The starting design is a nanobody that sits against the protein component of ribonuclease P from Rippkaea orientalis, using both its CDR loops and its framework. None of the binders described here has been made or assayed, so all structures and binding effects are predictions.

Target: MGLPKLNRLKSPREFQAVYQRGQRYQSDRLVLRVLWITDKTSNPAPTQFGIAISQKVSKKAVVRNRLKRQIKGAIRVLLPFIAPGAKIVISVRGNVSECQYEHFLRELKKLLIKAKIIYGHTREYFL

Starting nanobody: EVQLVESGGGLVQAGGSLRLSCVASGINIEGNSVAWYRQPPGNERDWVATIYESMIAYADSVKGRFTVSRDNAKNTLYLQMNSLEPEDTATYYCWDYGHNIWGQGTLVTVSS

Structure prediction before any mutation:
């Protein structure tokens, strides 16, 4: 099952905006780019995620799709604690060929806390 | 129609207390992540507290003074605010993550 529709980046223009203006955070295996959409006069929109896995990571679509599913699974677990108002692109770096879901969840949680997308007191929710 | 309606805001002296309510209709808040946010005049909307299932989290600035609770039978989220300070002055909003629904807000003014 994929991410809820409200939480999906959908257009190439949205991805490009995040690449151009987003703050970059990285771990051993993940790169997050976070673009905050601020408008004090309206309610913040749901935070939206996009997952971009380059063919340089793997030329095999089955591998790239597996990595996307694992990262989506990690996002879904974290969604109840994710602040609204951002657009986020997640990509991979380093050697991810033997990474498991738990590696992605741990690193993603750390990066989202650092980017203030997840509140610092929510870490116990993941245990 | 899906709605969240906050109430209980008002003017209160520093050191005082208020209890805010957020009544949901058209959705069931049981089992969802629901939260209180606040927006001080001229500032960004800040997170206050979240309740998800049995887990509750608070912003550092309100921990020990504010208590969130939920009455599932009344489909209502509460925020008990004690030991209020002028810095707590803001419009308070409830938010249901699962449906991405915000209330209209209720204004809390804390005078010294």
């Amino acid at each position: 099952m994929g991410l809820p529709k409200l939480n999906r980046l959908k257009s190439p223009r949205e991805f490009q905006a995040v690449y151009q203006r987003g703050q970059r955070y990285q771990s051993d295996r993940l790169v997050l780019r976070v673009l905050w959409i601020t408008d004090k006069t309206s309610n913040p929109a749901p935070t939206q995620f996009g997952i971009a896995i380059s063919q340089k990571v793997s030329k095999k679509a089955v591998v790239r799709n597996r990595l996307k599913r694992q990262i989506k699974g990690a996002i879904r677990v974290l969604l109840p604690f994710i602040a609204p108002g951002a657009k986020i692109v997640i990509s991979v770096r380093g050697n991810v060929s033997e990474c498991q879901y738990e590696h992605f969840l741990r690193e993603l949680k750390k990066l989202l806390i650092k980017a203030k997308i997840i509140y610092g007191h929510t870490r116990e929710y993941f245990l | 129609e899906v709605q969240l309606v906050e109430s209980g805001g008002g003017l209160v002296q520093a050191g005082g207390s208020l209890r805010l309510s957020c009544v949901a209709s058209g959705i069931n808040i049981e089992g969802n992540s629901v939260a209180w946010y606040r927006q001080p005049p001229g500032n960004e909307r800040d997170w206050v507290a979240t309740i998800y299932e049995s887990m509750i989290a608070y912003a550092d600035s309100v921990k020990g003074r504010f208590t969130v609770s939920r009455d599932n039978a009344k489909n209502t989220l509460y925020l008990q605010m004690n030991s209020l300070e002028p810095e707590d002055t803001a419009t308070y909003y409830c938010w249901d993550y699962g449906h991405n629904i915000w209330g209209q807000g209720t204004l809390v003014t804390v005078s010294s």

Numbering is sequential along each chain and follows no antibody scheme. The binder's S33, Y52 and Y97 gather around target P80, while its Y37, W95 and W102 meet target P84. Binder R45 and W102 reach the target loop holding N43 and P44, and binder W47, D60 and M55 touch target Y119, H121 and Y125, respectively. Each design is compared with the parent sequence, meaning the best one so far.

## Design 1: positions 52 and 97

The substitutions are Y to D at position 52 in CDR2 and Y to G at position 97 in CDR3. Y52 rests on target P80 and F81, while Y97 lies against target L79 and P80 and hydrogen-bonds to N7. Predicted affinity falls sharply, and no reliable pose emerges. Removing two rings probably strips the packing around P80, though neither substitution can be blamed alone.

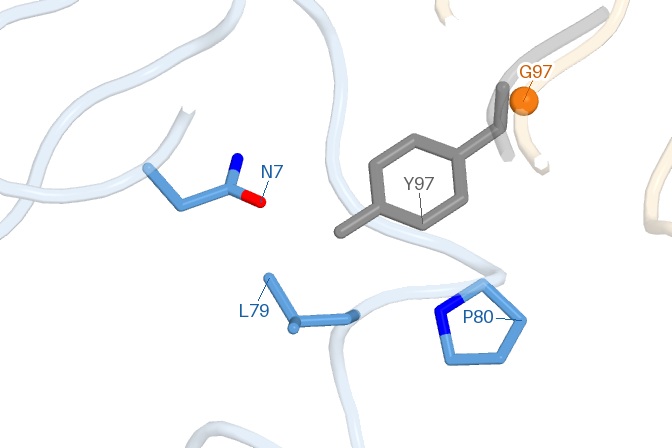
Y to G at position 97, overlaid on the parent pose near target N7, L79 and P80, with the old side chain gray, the new residue orange and the target blue. Each close-up shows one of several predicted models, with close polar atoms joined by dashes; only those that persist from model to model count as bonds in the text.

## Design 2: position 33

In CDR1, S to T at position 33 alters a serine that touches target P80 and hydrogen-bonds to its backbone. Computed binding goes far down. The binder cannot be placed with confidence, perhaps because threonine's extra methyl group crowds this close contact.

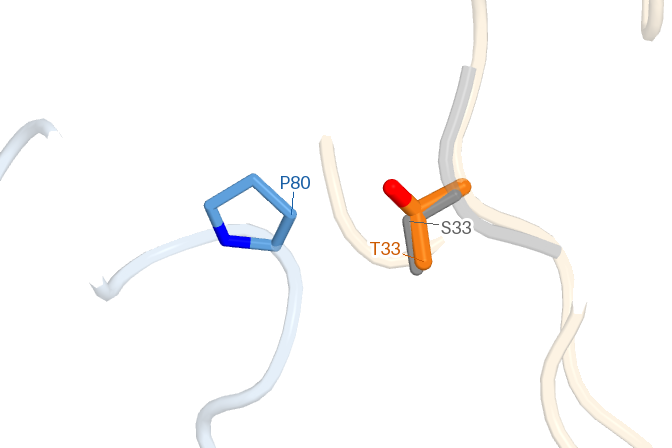
S to T at position 33, overlaid on the parent pose beside target P80.

## Design 3: position 98

G to N at position 98 changes a CDR3 residue with no consistent target contact. Predicted affinity is higher, and this becomes the parent sequence. N98 has no consistent contact either, so the contacts leave the gain unexplained.

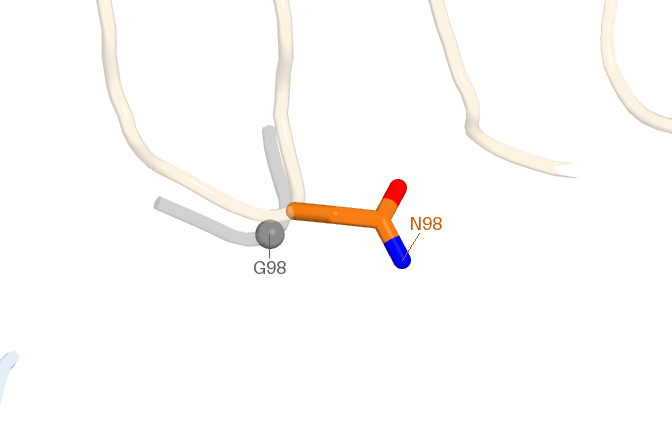
G to N at position 98, with no target residue close enough to draw.

## Design 4: positions 97 and 100

This design combines Y to F at position 97 with N to W at position 100, both in CDR3. Y97 touches target L79 and P80, and N100 touches target P46. The predicted effect is strongly negative, with no dependable pose. The lost hydroxyl, the bulky tryptophan or both could be responsible.

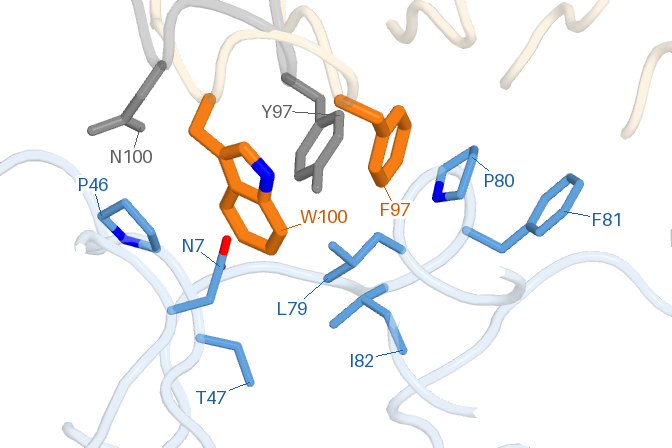
Y to F at position 97 and N to W at position 100, with target residues including N7, P46, L79 and P80.

## Design 5: position 97

Y to N at position 97 replaces the ring lying against target L79 and P80 with a short amide. Predicted affinity rises, and N97 is carried forward. It hydrogen-bonds to the backbone of both target residues, suggesting that this loop's exposed peptide groups suit a compact polar partner. The gain comes despite losing binder G42's backbone hydrogen bond to target K40 and binder E44's contact with target T38.

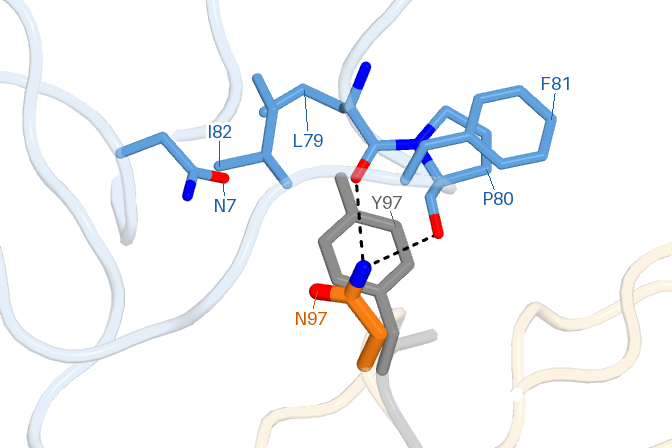
Y to N at position 97, with target N7 and L79 through I82.

## Design 6: position 100

N to V at position 100 puts a branched hydrophobic residue where asparagine meets target P46. Predicted affinity is much lower. Valine keeps that contact and adds target L6, so lost packing is not an evident cause. The CDR3 loop may depend on asparagine's polarity or backbone preferences.

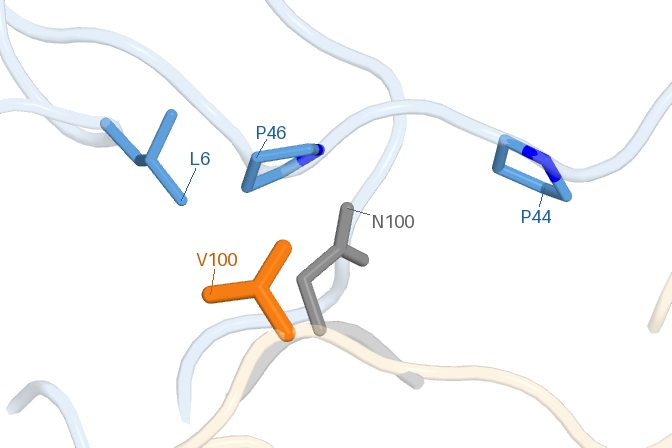
N to V at position 100, with target L6, P44 and P46.

## Design 7: position 50

In CDR2, T to K at position 50 replaces a residue that only grazes target P80. Computed binding goes down steeply, and the pose becomes uncertain. A long, charged side chain may be hard to accommodate beside this largely nonpolar patch.

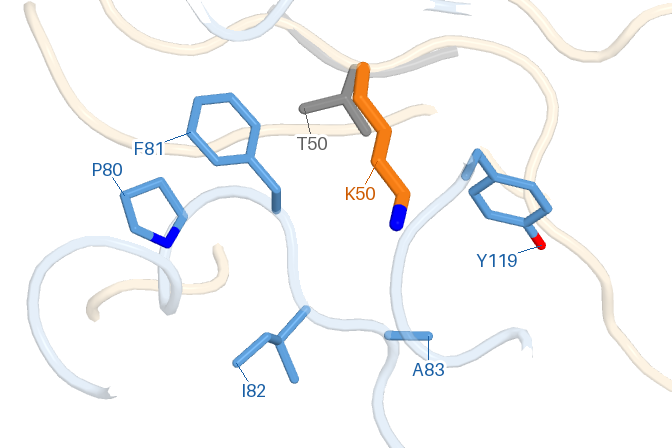
T to K at position 50, overlaid on the parent pose near target P80 through A83 and Y119.

## Design 8: position 33

S to F at position 33 exchanges the hydroxyl beside target P80's backbone for an aromatic ring. Predicted affinity falls. The pose shifts, with F33 against target L79 and P80 but without serine's hydrogen bond. Binder T50 gains packing and a hydrogen bond at P80, binder Y52 trades target F81 for L79, and binder N97 loses its bond to L79. The new contacts apparently fail to repay those disrupted.

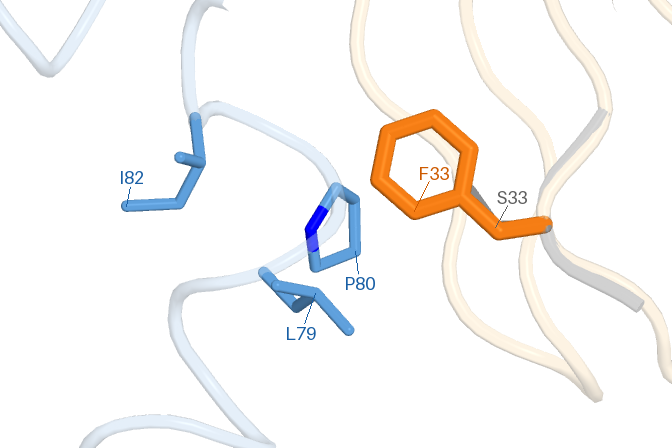
S to F at position 33, with the parent binder overlaid on the new pose near target L79, P80 and I82.

## Design 9: position 57

A to Y at position 57 enlarges a CDR2 residue that sits against target T122 and Y125. Predicted affinity is essentially unchanged, so the parent sequence stays. Tyrosine keeps both contacts and reaches target F81, but the cost of fitting its rigid ring may offset that packing.

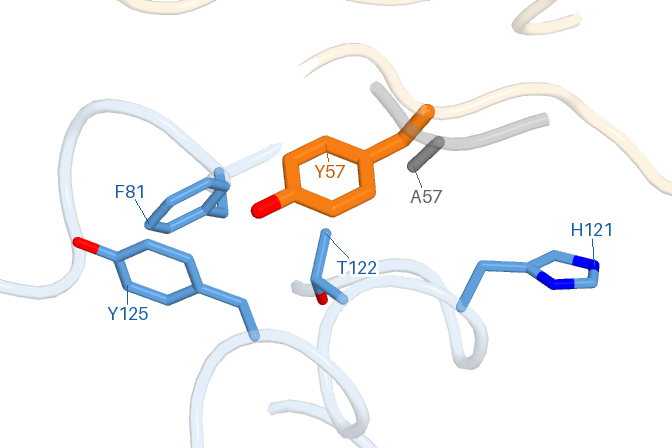
A to Y at position 57, with target F81, H121, T122 and Y125.

## Design 10: positions 57 and 99

Here A to L at position 57 accompanies H to N at position 99. A57 touches target T122 and Y125, while H99 in CDR3 just brushes target L6. Computed binding goes up, and both substitutions enter the parent sequence. L57 adds contact with target F81, whereas N99 still only brushes L6. Leucine plausibly fills the space between the target's aromatic rings, but its contribution cannot be separated from that of N99.

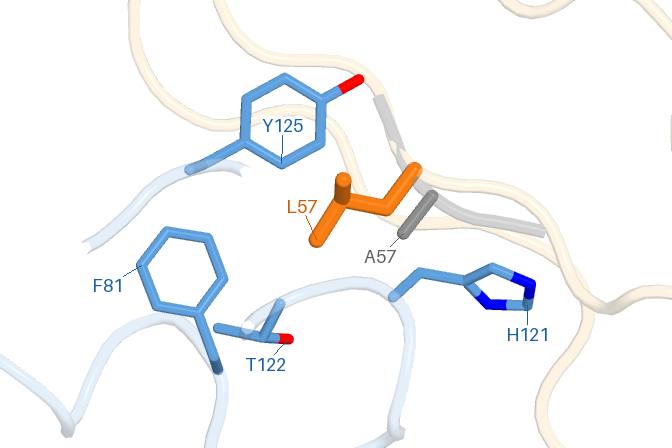
A to L at position 57, with target F81, H121, T122 and Y125.

## Design 11: positions 30 and 31

E to S at position 30 and G to T at position 31 alter CDR1 residues that have no lasting target contact. The predicted effect is about neutral, and neither is kept. The new residues also stay off the interface, which probably explains the indifference.

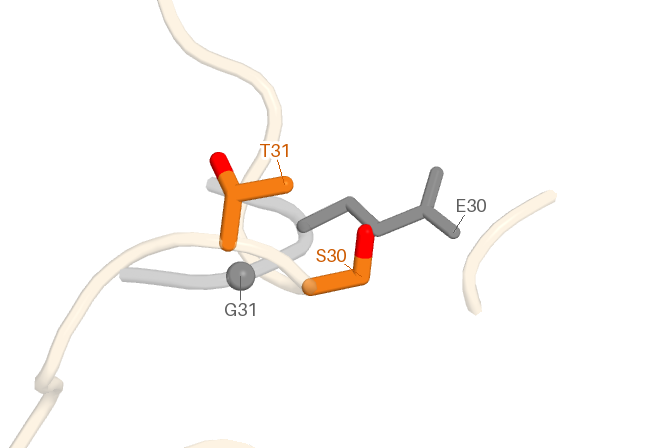
E to S at position 30 and G to T at position 31, with no target residue within drawing range.

## Design 12: positions 56 and 100

I to K at position 56 is paired with N to Y at position 100. I56 in CDR2 lightly touches target Y125, and N100 rests on target P46. Predicted affinity is lower. K56 makes no stable contact, while Y100 touches target L6, N7 and P46 and hydrogen-bonds to N7. Either substitution could carry the penalty, and added contacts do not ensure a gain.

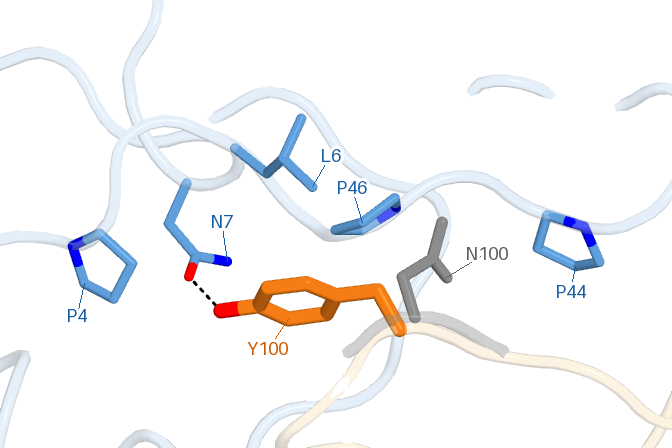
N to Y at position 100, with target P4, L6, N7, P44 and P46.

## Design 13: positions 56 and 100

I to L at position 56 and N to P at position 100 change the same residues, beside target Y125 and P46 respectively. Predicted affinity falls a long way. L56 has no lasting contact, and P100 meets target L6 and P46. Binder W95 gains contact with P46, but binder N97 loses its hydrogen bond to target P80. Proline may distort CDR3, although its effect is not isolated.

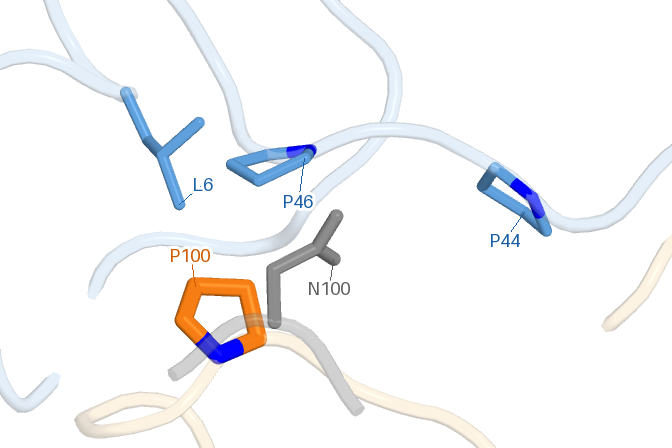
N to P at position 100, with target L6, P44 and P46.

## Design 14: position 32

N to H at position 32 changes a CDR1 residue that neighbors binder S33 but has no regular target contact. Computed binding holds about level, and N32 stays. Histidine finds no partner on the target either, which likely explains the result.

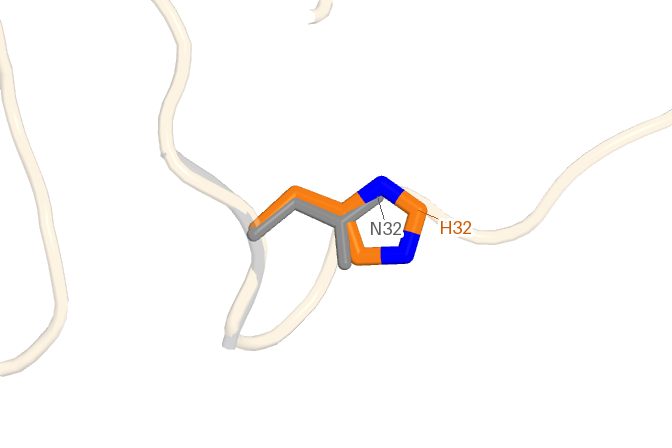
N to H at position 32, with no target residue near enough to show.

## Design 15: position 30

E to S at position 30, now on its own, removes a negative charge with no persistent target contact. Predicted affinity is about the same, and the parent sequence stands. Serine also lacks such contact, suggesting that this charge matters little.

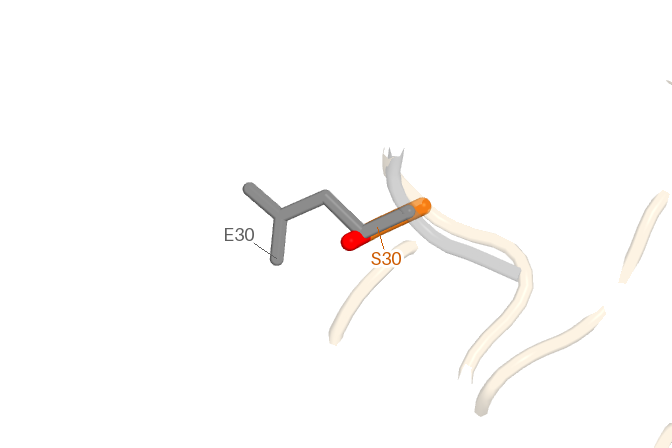
E to S at position 30, with no target residue in drawing range.

## Design 16: position 53

E to K at position 53 reverses the charge of a CDR2 residue with no stable target contact. The predicted effect is negligible, so E53 remains. Lysine does not engage the target either, and both side chains probably face solvent.

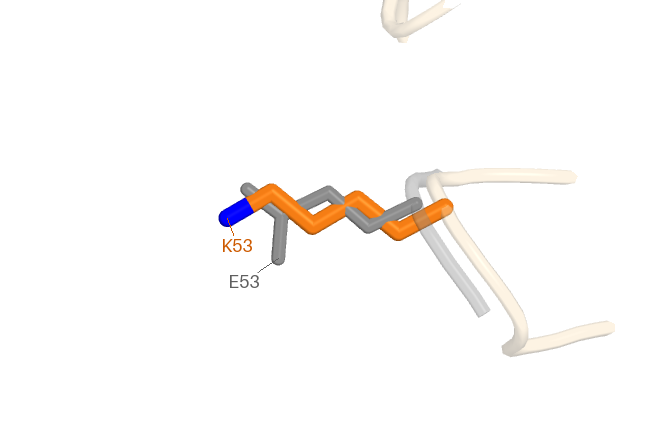
E to K at position 53, with no target residue close enough to show.

## What the target favors

Design 10 is the best overall, with much higher predicted affinity than the start. It carries A to L at position 57, Y to N at position 97, G to N at position 98 and H to N at position 99.

Final nanobody: EVQLVESGGGLVQAGGSLRLSCVASGINIEGNSVAWYRQPPGNERDWVATIYESMILYADSVKGRFTVSRDNAKNTLYLQMNSLEPEDTATYYCWDNNNNIWGQGTLVTVSS

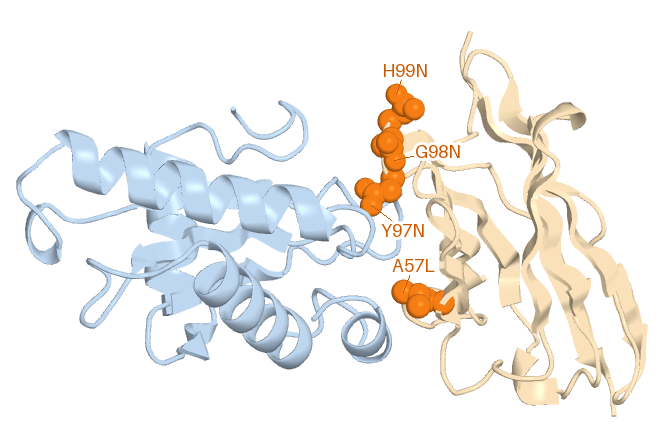
The final complex, with the target pale blue, the binder pale orange and side chains that differ from the start as orange spheres.

In this confidently modelled interface, the predictions favor small polar side chains that hydrogen-bond to the target backbone: binder S33 to P80, and binder N97 to L79 and P80. Aromatic packing surrounds them, with binder Y52 on target P80 and F81, and binder Y37, W95 and W102 on target P84. Hydrophobic M55 and L57 of the binder cover target F81 and Y125, although leucine's benefit appears only together with N99. Binder Y37, R45 and D60, never varied here, hydrogen-bond to target Y119, N43 and H121, respectively.

The predictions also favor asparagine over glycine at binder position 98 and retaining asparagine at 100, where every design with a replacement fares worse. The substitutions tried at 30, 31, 32 and 53 matter little. The changes to avoid, on these predictions, are enlarging S33, placing lysine at 50, and removing the rings at 52 and 97 together in favor of aspartate and glycine.